Interviewer: The target is the flavoprotein WrbA from Enterobacteriaceae.

Its sequence: MTKVLVLYYSMYGHIETMARAVAEGASKVDGAEVVVKRVPETMPPQLFEKAGGKTQTAPVAIPQELADYDAIIFGTPTRFGNMSGQMRTFLDQTGGLWASGALYGKLASVFSSTGTGGGQEQTITSTWTTLALIKGNMSQVWQLNLMANLQQEDTHANSRSESSSRR

The starting minibinder: MSREEVVRALARRIGVPDPDDPRSRADAILFYAFMNAELEFGPMHVTVAFPESGEVLEFDVTSSEDLEEAFRRANAVRRRQ

The two are predicted to dock like this:
């Protein structure tokens, strides 16, 4: 039995919908046990609601439980060419697991989406770098990255070079 | 065909060296996850990174055949390393 976690952050539900489709596909493999969870929200609840955030039903993961899975598929929106702050905050809390080698040898993959294109390659690369180089323990990671539909036809149709000027 | 036989056949098509290797199950998990996402959301761009060499492969995927080719190419690179 291979335990698979689909772990995502989504504010407006787009990554959530993608995460559930990814999980449904993974569940078709014999001997796969697939679980969908989200990382904690960091926005105050009132601000999240006022900004139009979507209430979501997936359980919230804790960093320590990553050690319990054989494979983790991460889903994150693009934020200024990087993973979301919520996903980054969650990953920053895995230092103890990294130090003990508890994540070594696990499969990892990343998917992302932007509604406007732009920055998806950087987000996927940045997340991969965090998982492979900083954590070190997921060296068997094959990164097959799902992009938004608009990204395929025009990878940078609505992208801006704003990521370099947003300091 | 049993689901196990389907996974083993897929493993051969996408270039997994040993169909009974745990890696073949991992590759099948990713393949079916991304195939279902393609069916629901349409065409996607796939990037495969190899951290030890720094090599990166990129594919435009519009069908399950395109996705099979992406996995096959990635596995061929992995075998050379």
């Amino acid at each position: 039995m291979t335990k698979v976690l689909v772990l995502y952050y989504s504010m407006y539900g787009h990554i959530e919908t993608m995460a559930r489709a990814v999980a449904e596909g993974a569940s078709k493999v014999d001997g796969a046990e697939v679980v969908v969870k989200r990382v904690p929200e960091t926005m105050p609840p009132q601000l999240f609601e006022k900004a139009g955030g979507k209430t979501q039903t997936a359980p919230v993961a804790i960093p320590q439980e990553l050690a319990d899975y054989d494979a983790i598929i991460f889903g994150t929106p693009t934020r200024f060419g990087n993973m979301s702050g919520q996903m980054r905050t969650f990953l920053d809390q895995t230092g103890g697991l990294w130090a003990s080698g508890a994540l070594y040898g696990k499969l990892a993959s990343v998917f992302s989406s932007t509604g406007t294109g732009g920055g998806q390659e950087q987000t996927i690369t940045s997340t991969w770098t965090t998982l492979a180089l900083i954590k070190g323990n997921m060296s068997q990671v094959w990164q097959l990255n799902l992009m938004a539909n608009l990204q395929q036809e025009d990878t940078h149709a609505n992208s801006r070079s704003e990521s370099s000027s947003r300091r | 065909m049993s689901r196990e036989e389907v996974v083993r056949a897929l493993a051969r098509r996408i270039g997994v060296p040993d169909p009974d290797d745990p890696r073949s199950r991992a590759d099948a998990i990713l393949f079916y996850a991304f195939m279902n996402a393609e069916l629901e959301f349409g065409p996607m761009h796939v990037t495969v990174a190899f951290p030890e060499s720094g090599e990166v492969l990129e594919f435009d995927v519009t069908s399950s055949e395109d996705l099979e080719e992406a996995f096959r190419r990635a596995n061929a690179v992995r075998r050379r390393q």

Designer: All the structures and binding effects here are computer predictions, not measurements.

Interviewer: The first step is E4D, in the binder's first helix, where the glutamate only grazes target D30. What happens?

Designer: Computed binding is essentially unchanged. The shorter aspartate makes no lasting target contact, so this position probably contributes little. The starting design remains the template, the best design so far.

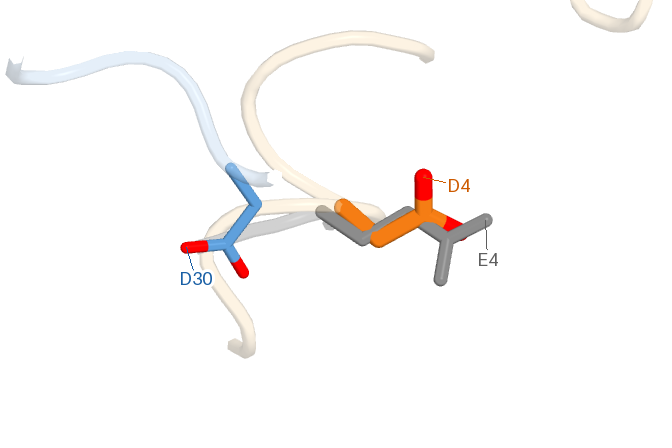
E4D near target D30, with the old side chain gray, the new one orange and target residues blue. Only one of the repeated predictions is pictured each time, with dashes for its possible hydrogen bonds; the text goes by what most predictions agree on, which may be fewer bonds.

Interviewer: What about E40Y/G42T/H45M? Binder E40, in helix 2, sits near the like charge of target E24, loop residue G42 has no stable contact, and H45, in strand 1, rests on target M147.

Designer: Computed binding goes down sharply. Y40 lies against target A21, which binder F41 loses. M45 turns to target E121, and T42 finds no partner. Tyrosine may displace F41, but any of the three could be responsible. None is kept.

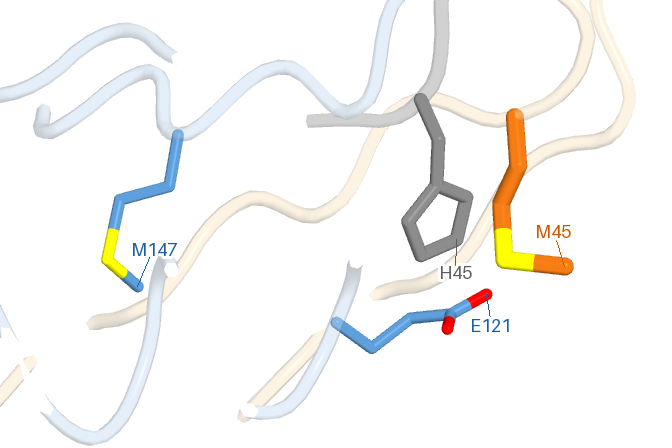
H45M with target E121 and M147.

Interviewer: Binder A33, in helix 2, nestles against target V22 and A26. How does A33L fare?

Designer: It is predicted to be very harmful, and the binder can no longer be placed reliably. Alanine probably fits so closely against the target helix that leucine has no room.

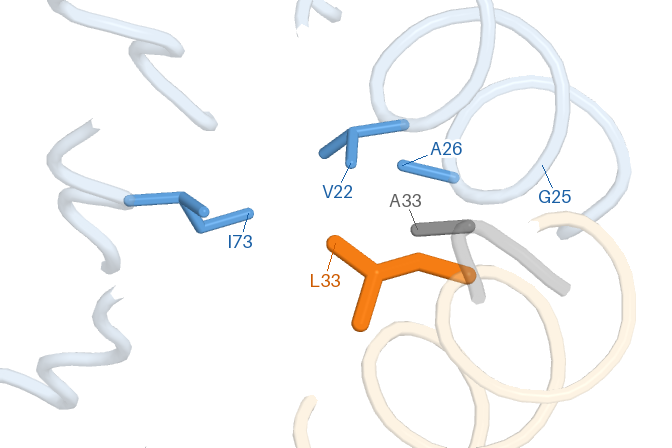
A33L with target V22, G25, A26 and I73.

Interviewer: And A33I/F41L/A49D? Besides that alanine, it changes F41, which covers target T17, M18 and A21, and strand residue A49, which brushes target V141 and Q143.

Designer: Computed binding again falls steeply, leaving no trustworthy pose. Isoleucine may crowd position 33 as leucine seems to, though the other substitutions could contribute. The template stands.

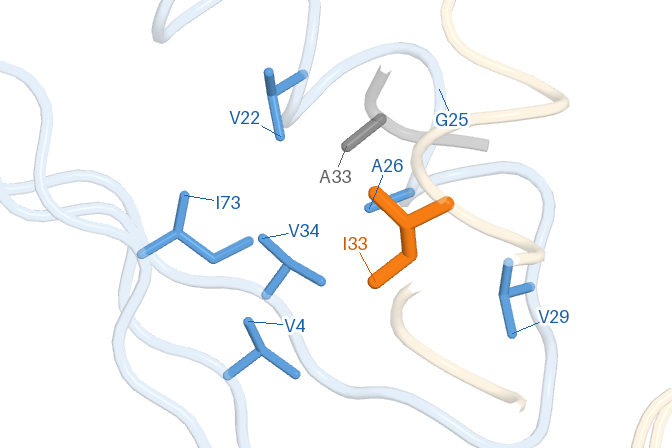
A33I with target residues including V22, G25, A26 and V29.

Interviewer: Next is M35D/E40Q/M44A. Binder M35, in helix 2, has no regular partner, E40 faces target E24, and M44, in strand 1, leans on target L146.

Designer: Computed binding goes up, and this becomes the template. Q40 hydrogen-bonds to target E24, as binder N36 now does too. A44 meets target L144, while D35 stays uninvolved. Binder F34 and F50 gain target Q143 and Q140 respectively, although R3 loses its hydrogen bond to the target's K28 backbone. Trading charge repulsion for a hydrogen bond is a plausible explanation, but no substitution is isolated.

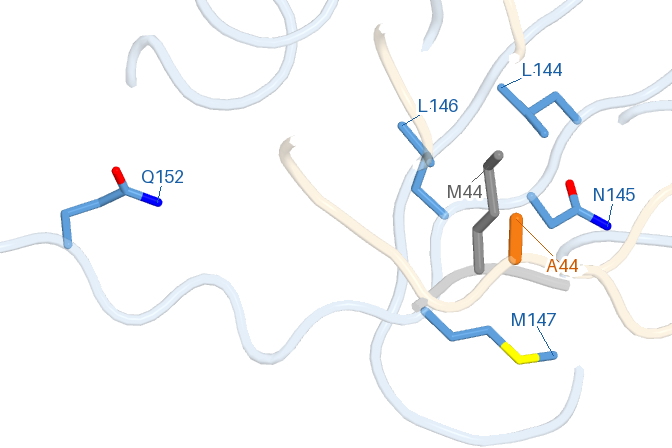
M44A with target L144, N145, L146 and M147.

Interviewer: In this template, L30 of helix 2 contacts target I73, S109 and W142. What does L30V do?

Designer: The step is predicted to be severely harmful, with no dependable pose. Valine is shorter and branches next to the backbone, so it may both underfill this site and suit the helix less well. Leucine stays.

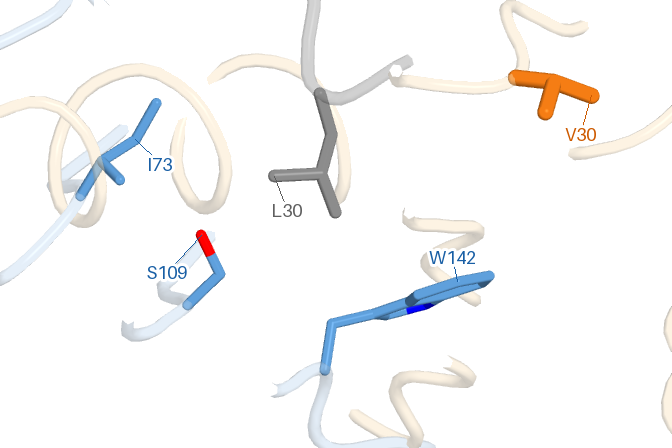
L30V, overlaid on the earlier design's pose, with target I73, S109 and W142.

Interviewer: And A26L? That binder alanine, also in helix 2, hardly reaches target L107.

Designer: This one is predicted to be helpful. Leucine settles against target L107, probably burying nonpolar surface that alanine leaves uncovered. Unlike position 33, this spot appears to have room. A26L joins the template.

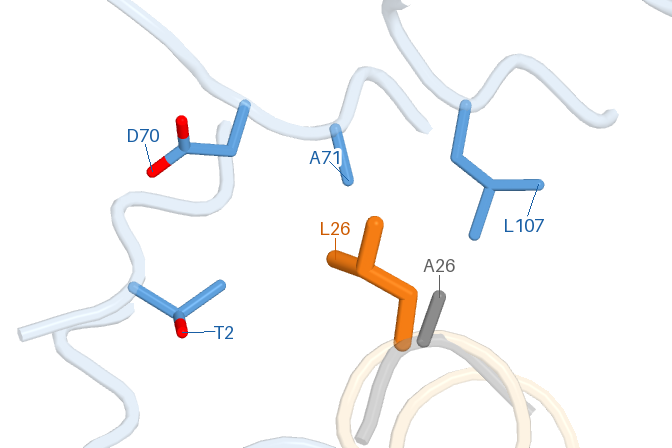
A26L with target T2, D70, A71 and L107.

Interviewer: Consider I29Y/A44M/F71V. Binder I29, in helix 2, sits among target T2, V4, A26, V29 and A32. A44 touches target L144, and F71, in helix 3, meets target W142.

Designer: Computed binding goes down a long way. Y29 loses target A26 but hydrogen-bonds to the target's D30 backbone. M44 adds target L146, and V71 still reaches W142. Elsewhere some contacts appear, while binder R25 loses target T2 and V29, and Y32 loses target G25. Tyrosine may fit poorly in isoleucine's niche, but the cause is unresolved. The template is unchanged.

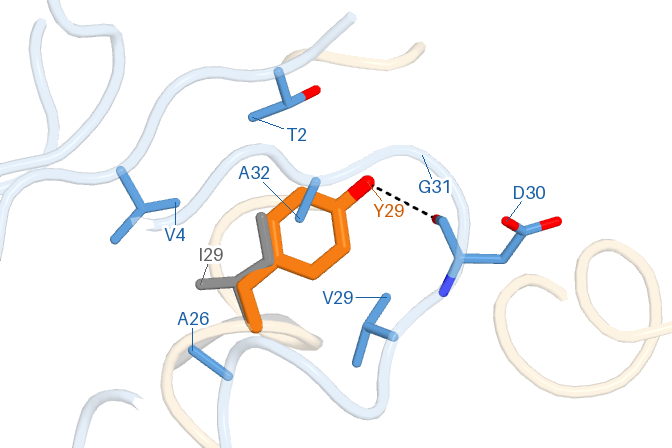
I29Y with target residues including T2, V4, A26, V29, D30 and A32.

Interviewer: What about F34Y alone? This helix 2 phenylalanine lies along target W142, Q143 and L144.

Designer: It is predicted to be harmful. Tyrosine keeps L144 but shifts toward target I73 and F111, hydrogen-bonding to target S109 and the V110 backbone. Binder R25 loses its hold on target T2 and V29, and F41 loses a backbone hydrogen bond to target A148. Accommodating the hydroxyl may disturb the wider fit, so phenylalanine stays.

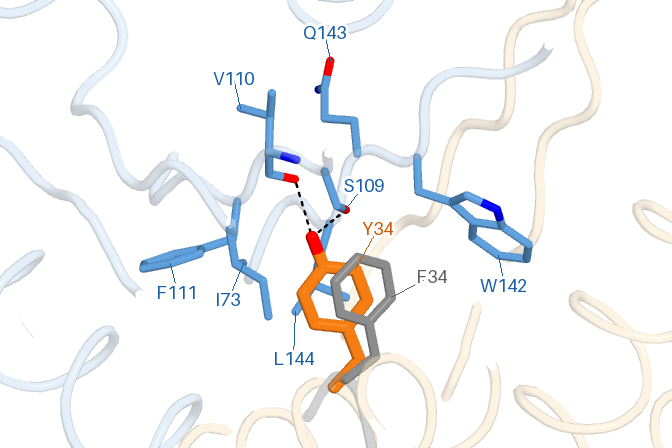
F34Y with target residues including S109, V110, F111, W142 and L144.

Interviewer: Suppose it comes as F34Y/A37M/F71L. Binder A37, in helix 2, touches target L146, and F71 rests on target W142.

Designer: Computed binding goes down here too. Y34 forms the same hydrogen bonds, M37 spreads across target M18, V22, F111, L144 and L146, and L71 retains W142. Yet the backbone bond from binder F41 to target A148 disappears again, and L30 leaves target S109. The added nonpolar contact apparently fails to rescue the tyrosine, and nothing is carried forward.

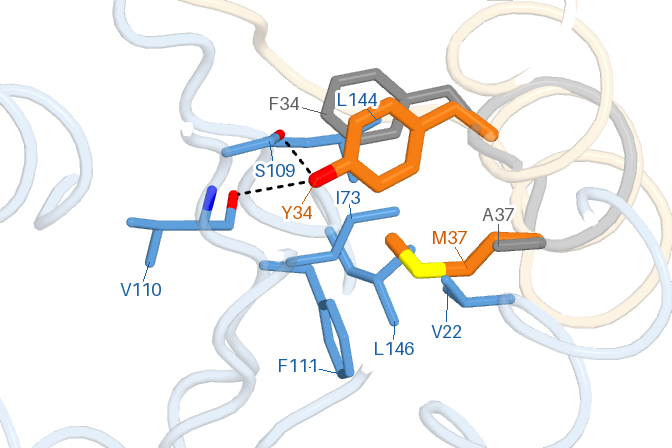
F34Y and A37M with target residues including V22, S109, V110, F111, L144 and L146.

Interviewer: Then Y32H/P43F/H45L. Binder Y32, in helix 2, covers target G25 and V29. Loop residue P43 makes a backbone hydrogen bond with target M147. H45 makes one with target N145 and touches target Q120 and M147.

Designer: The combination is predicted to be harmful. H32 keeps both partners, and F43 adds packing against M147. Both backbone bonds survive, but L45 gives up histidine's other contacts. Binder R25 also loses target V29, and F41 its bond to target A148. Those losses may outweigh the gain, and the template holds.

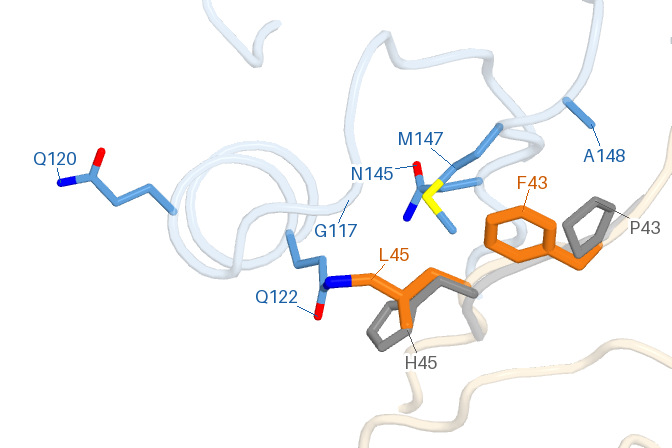
H45L and P43F with target residues including Q120, N145, M147 and A148.

Interviewer: How about F41W/H45Y/E58L? Binder F41 contacts target T17, M18, A21 and L146, besides its backbone bond to A148. H45 has the partners just described, and E58, in strand 2, skims target Q120.

Designer: Computed binding drops heavily, and the binder shifts position. W41 retains only M18, Y45 just brushes the target, and L58 has no consistent contact. The backbone bonds at 41 and 45 both vanish. The larger rings may upset the pairing of binder and target strands. The step is discarded.

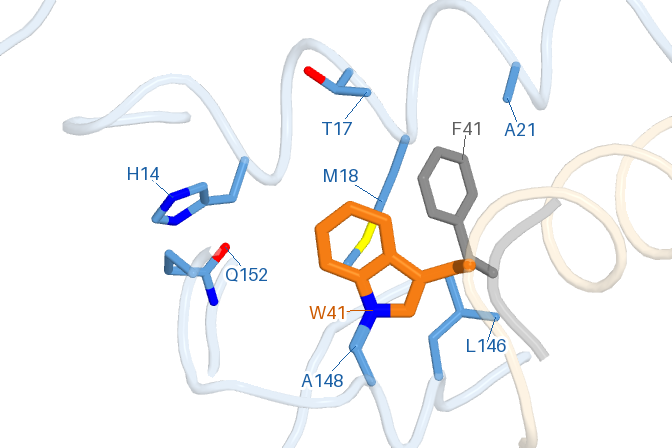
F41W with target residues including T17, M18, A21, L146 and A148.

Interviewer: What does F71V do by itself, replacing the ring that meets target W142?

Designer: It is predicted to be very harmful, enough that it could account for the loss with I29Y/A44M/F71V. Valine still touches W142, and A44 gains target L146, but binder L30, A37 and F41 each lose a contact. Perhaps the ring supports the binder's own fold as well as covering the tryptophan. F71 stays.

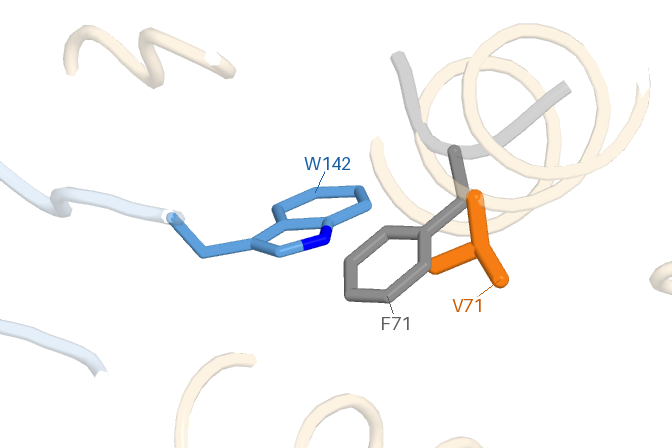
F71V with target W142.

Interviewer: Take P43K/A44R/E58D. Binder P43 has its backbone bond to target M147, A44 sits on target L144, and E58 is marginally in touch with target Q120.

Designer: There is a large fall in computed binding. K43 loses the backbone bond, R44 lies on target L144 and L146, and D58 is out of contact. Binder F41 also loses its bond to target A148. Removing proline's rigidity or putting a charge against leucines could unsettle this stretch, so the template remains.

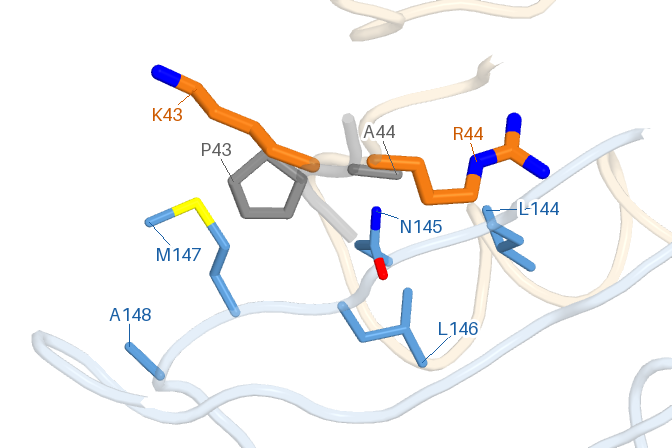
A44R and P43K with target L144, N145, L146, M147 and A148.

Interviewer: And R25N/F41W/Q81E? Binder R25, in helix 2, hydrogen-bonds to target T2 and rests on target V29. F41 occupies its patch around target M18, and terminal Q81 grazes target S139.

Designer: Computed binding goes down markedly. N25 scarcely reaches T2, and E81 has no stable partner. W41 contacts target T17, M18, L146, A148 and L150, but loses A21 and the backbone bond. Both tryptophan variants lose those two, suggesting the ring is too large, though arginine's lost reach may matter too. These substitutions are dropped.

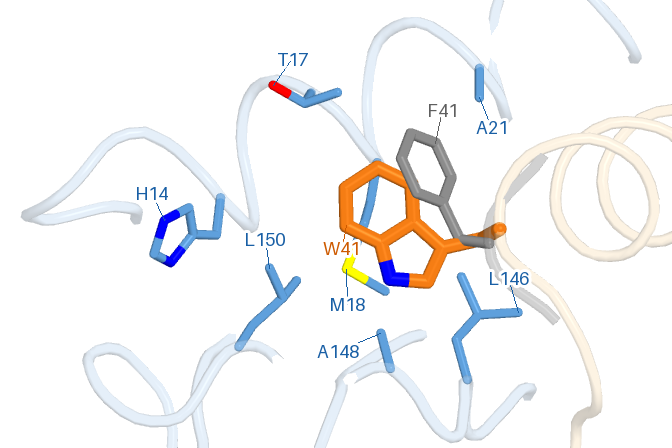
F41W with target residues including T17, M18, A21, L146, A148 and L150.

Interviewer: Which design is best overall?

Designer: The template carrying A26L/M35D/E40Q/M44A. Its computed binding is far above that of the starting design, and its interface is confidently predicted.

Its sequence: MSREEVVRALARRIGVPDPDDPRSRLDAILFYAFDNAELQFGPAHVTVAFPESGEVLEFDVTSSEDLEEAFRRANAVRRRQ

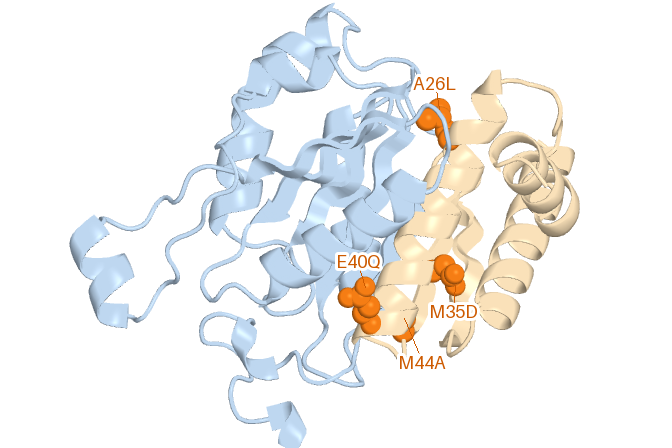
The final complex, with the target pale blue, the binder pale orange and side chains that differ from the start as orange spheres.

Interviewer: What does this target want from a binder?

Designer: The predictions favor a closely fitted, largely nonpolar face on binder helix 2. It has leucine at 26 for target L107, leucine at 30 near target S109 and W142, a small alanine at 33 against target V22 and A26, and phenylalanine at 34 on target L144. In helix 3, F71 covers target W142.

With less certainty, since they were changed only in groups, the predictions favor binder R25, I29 and F41, a neutral hydrogen-bonding side chain at 40 facing target E24, and P43, A44 and H45. Binder residues 41 to 49 pair backbone to backbone with the target between V141 and A148, and many unfavorable steps lose part of that pairing.

The changes to avoid are bulk at 33, valine at 30 or 71, a hydroxyl at 34 and probably tryptophan at 41. New contacts do not reliably raise computed binding when they come at the cost of the existing fit.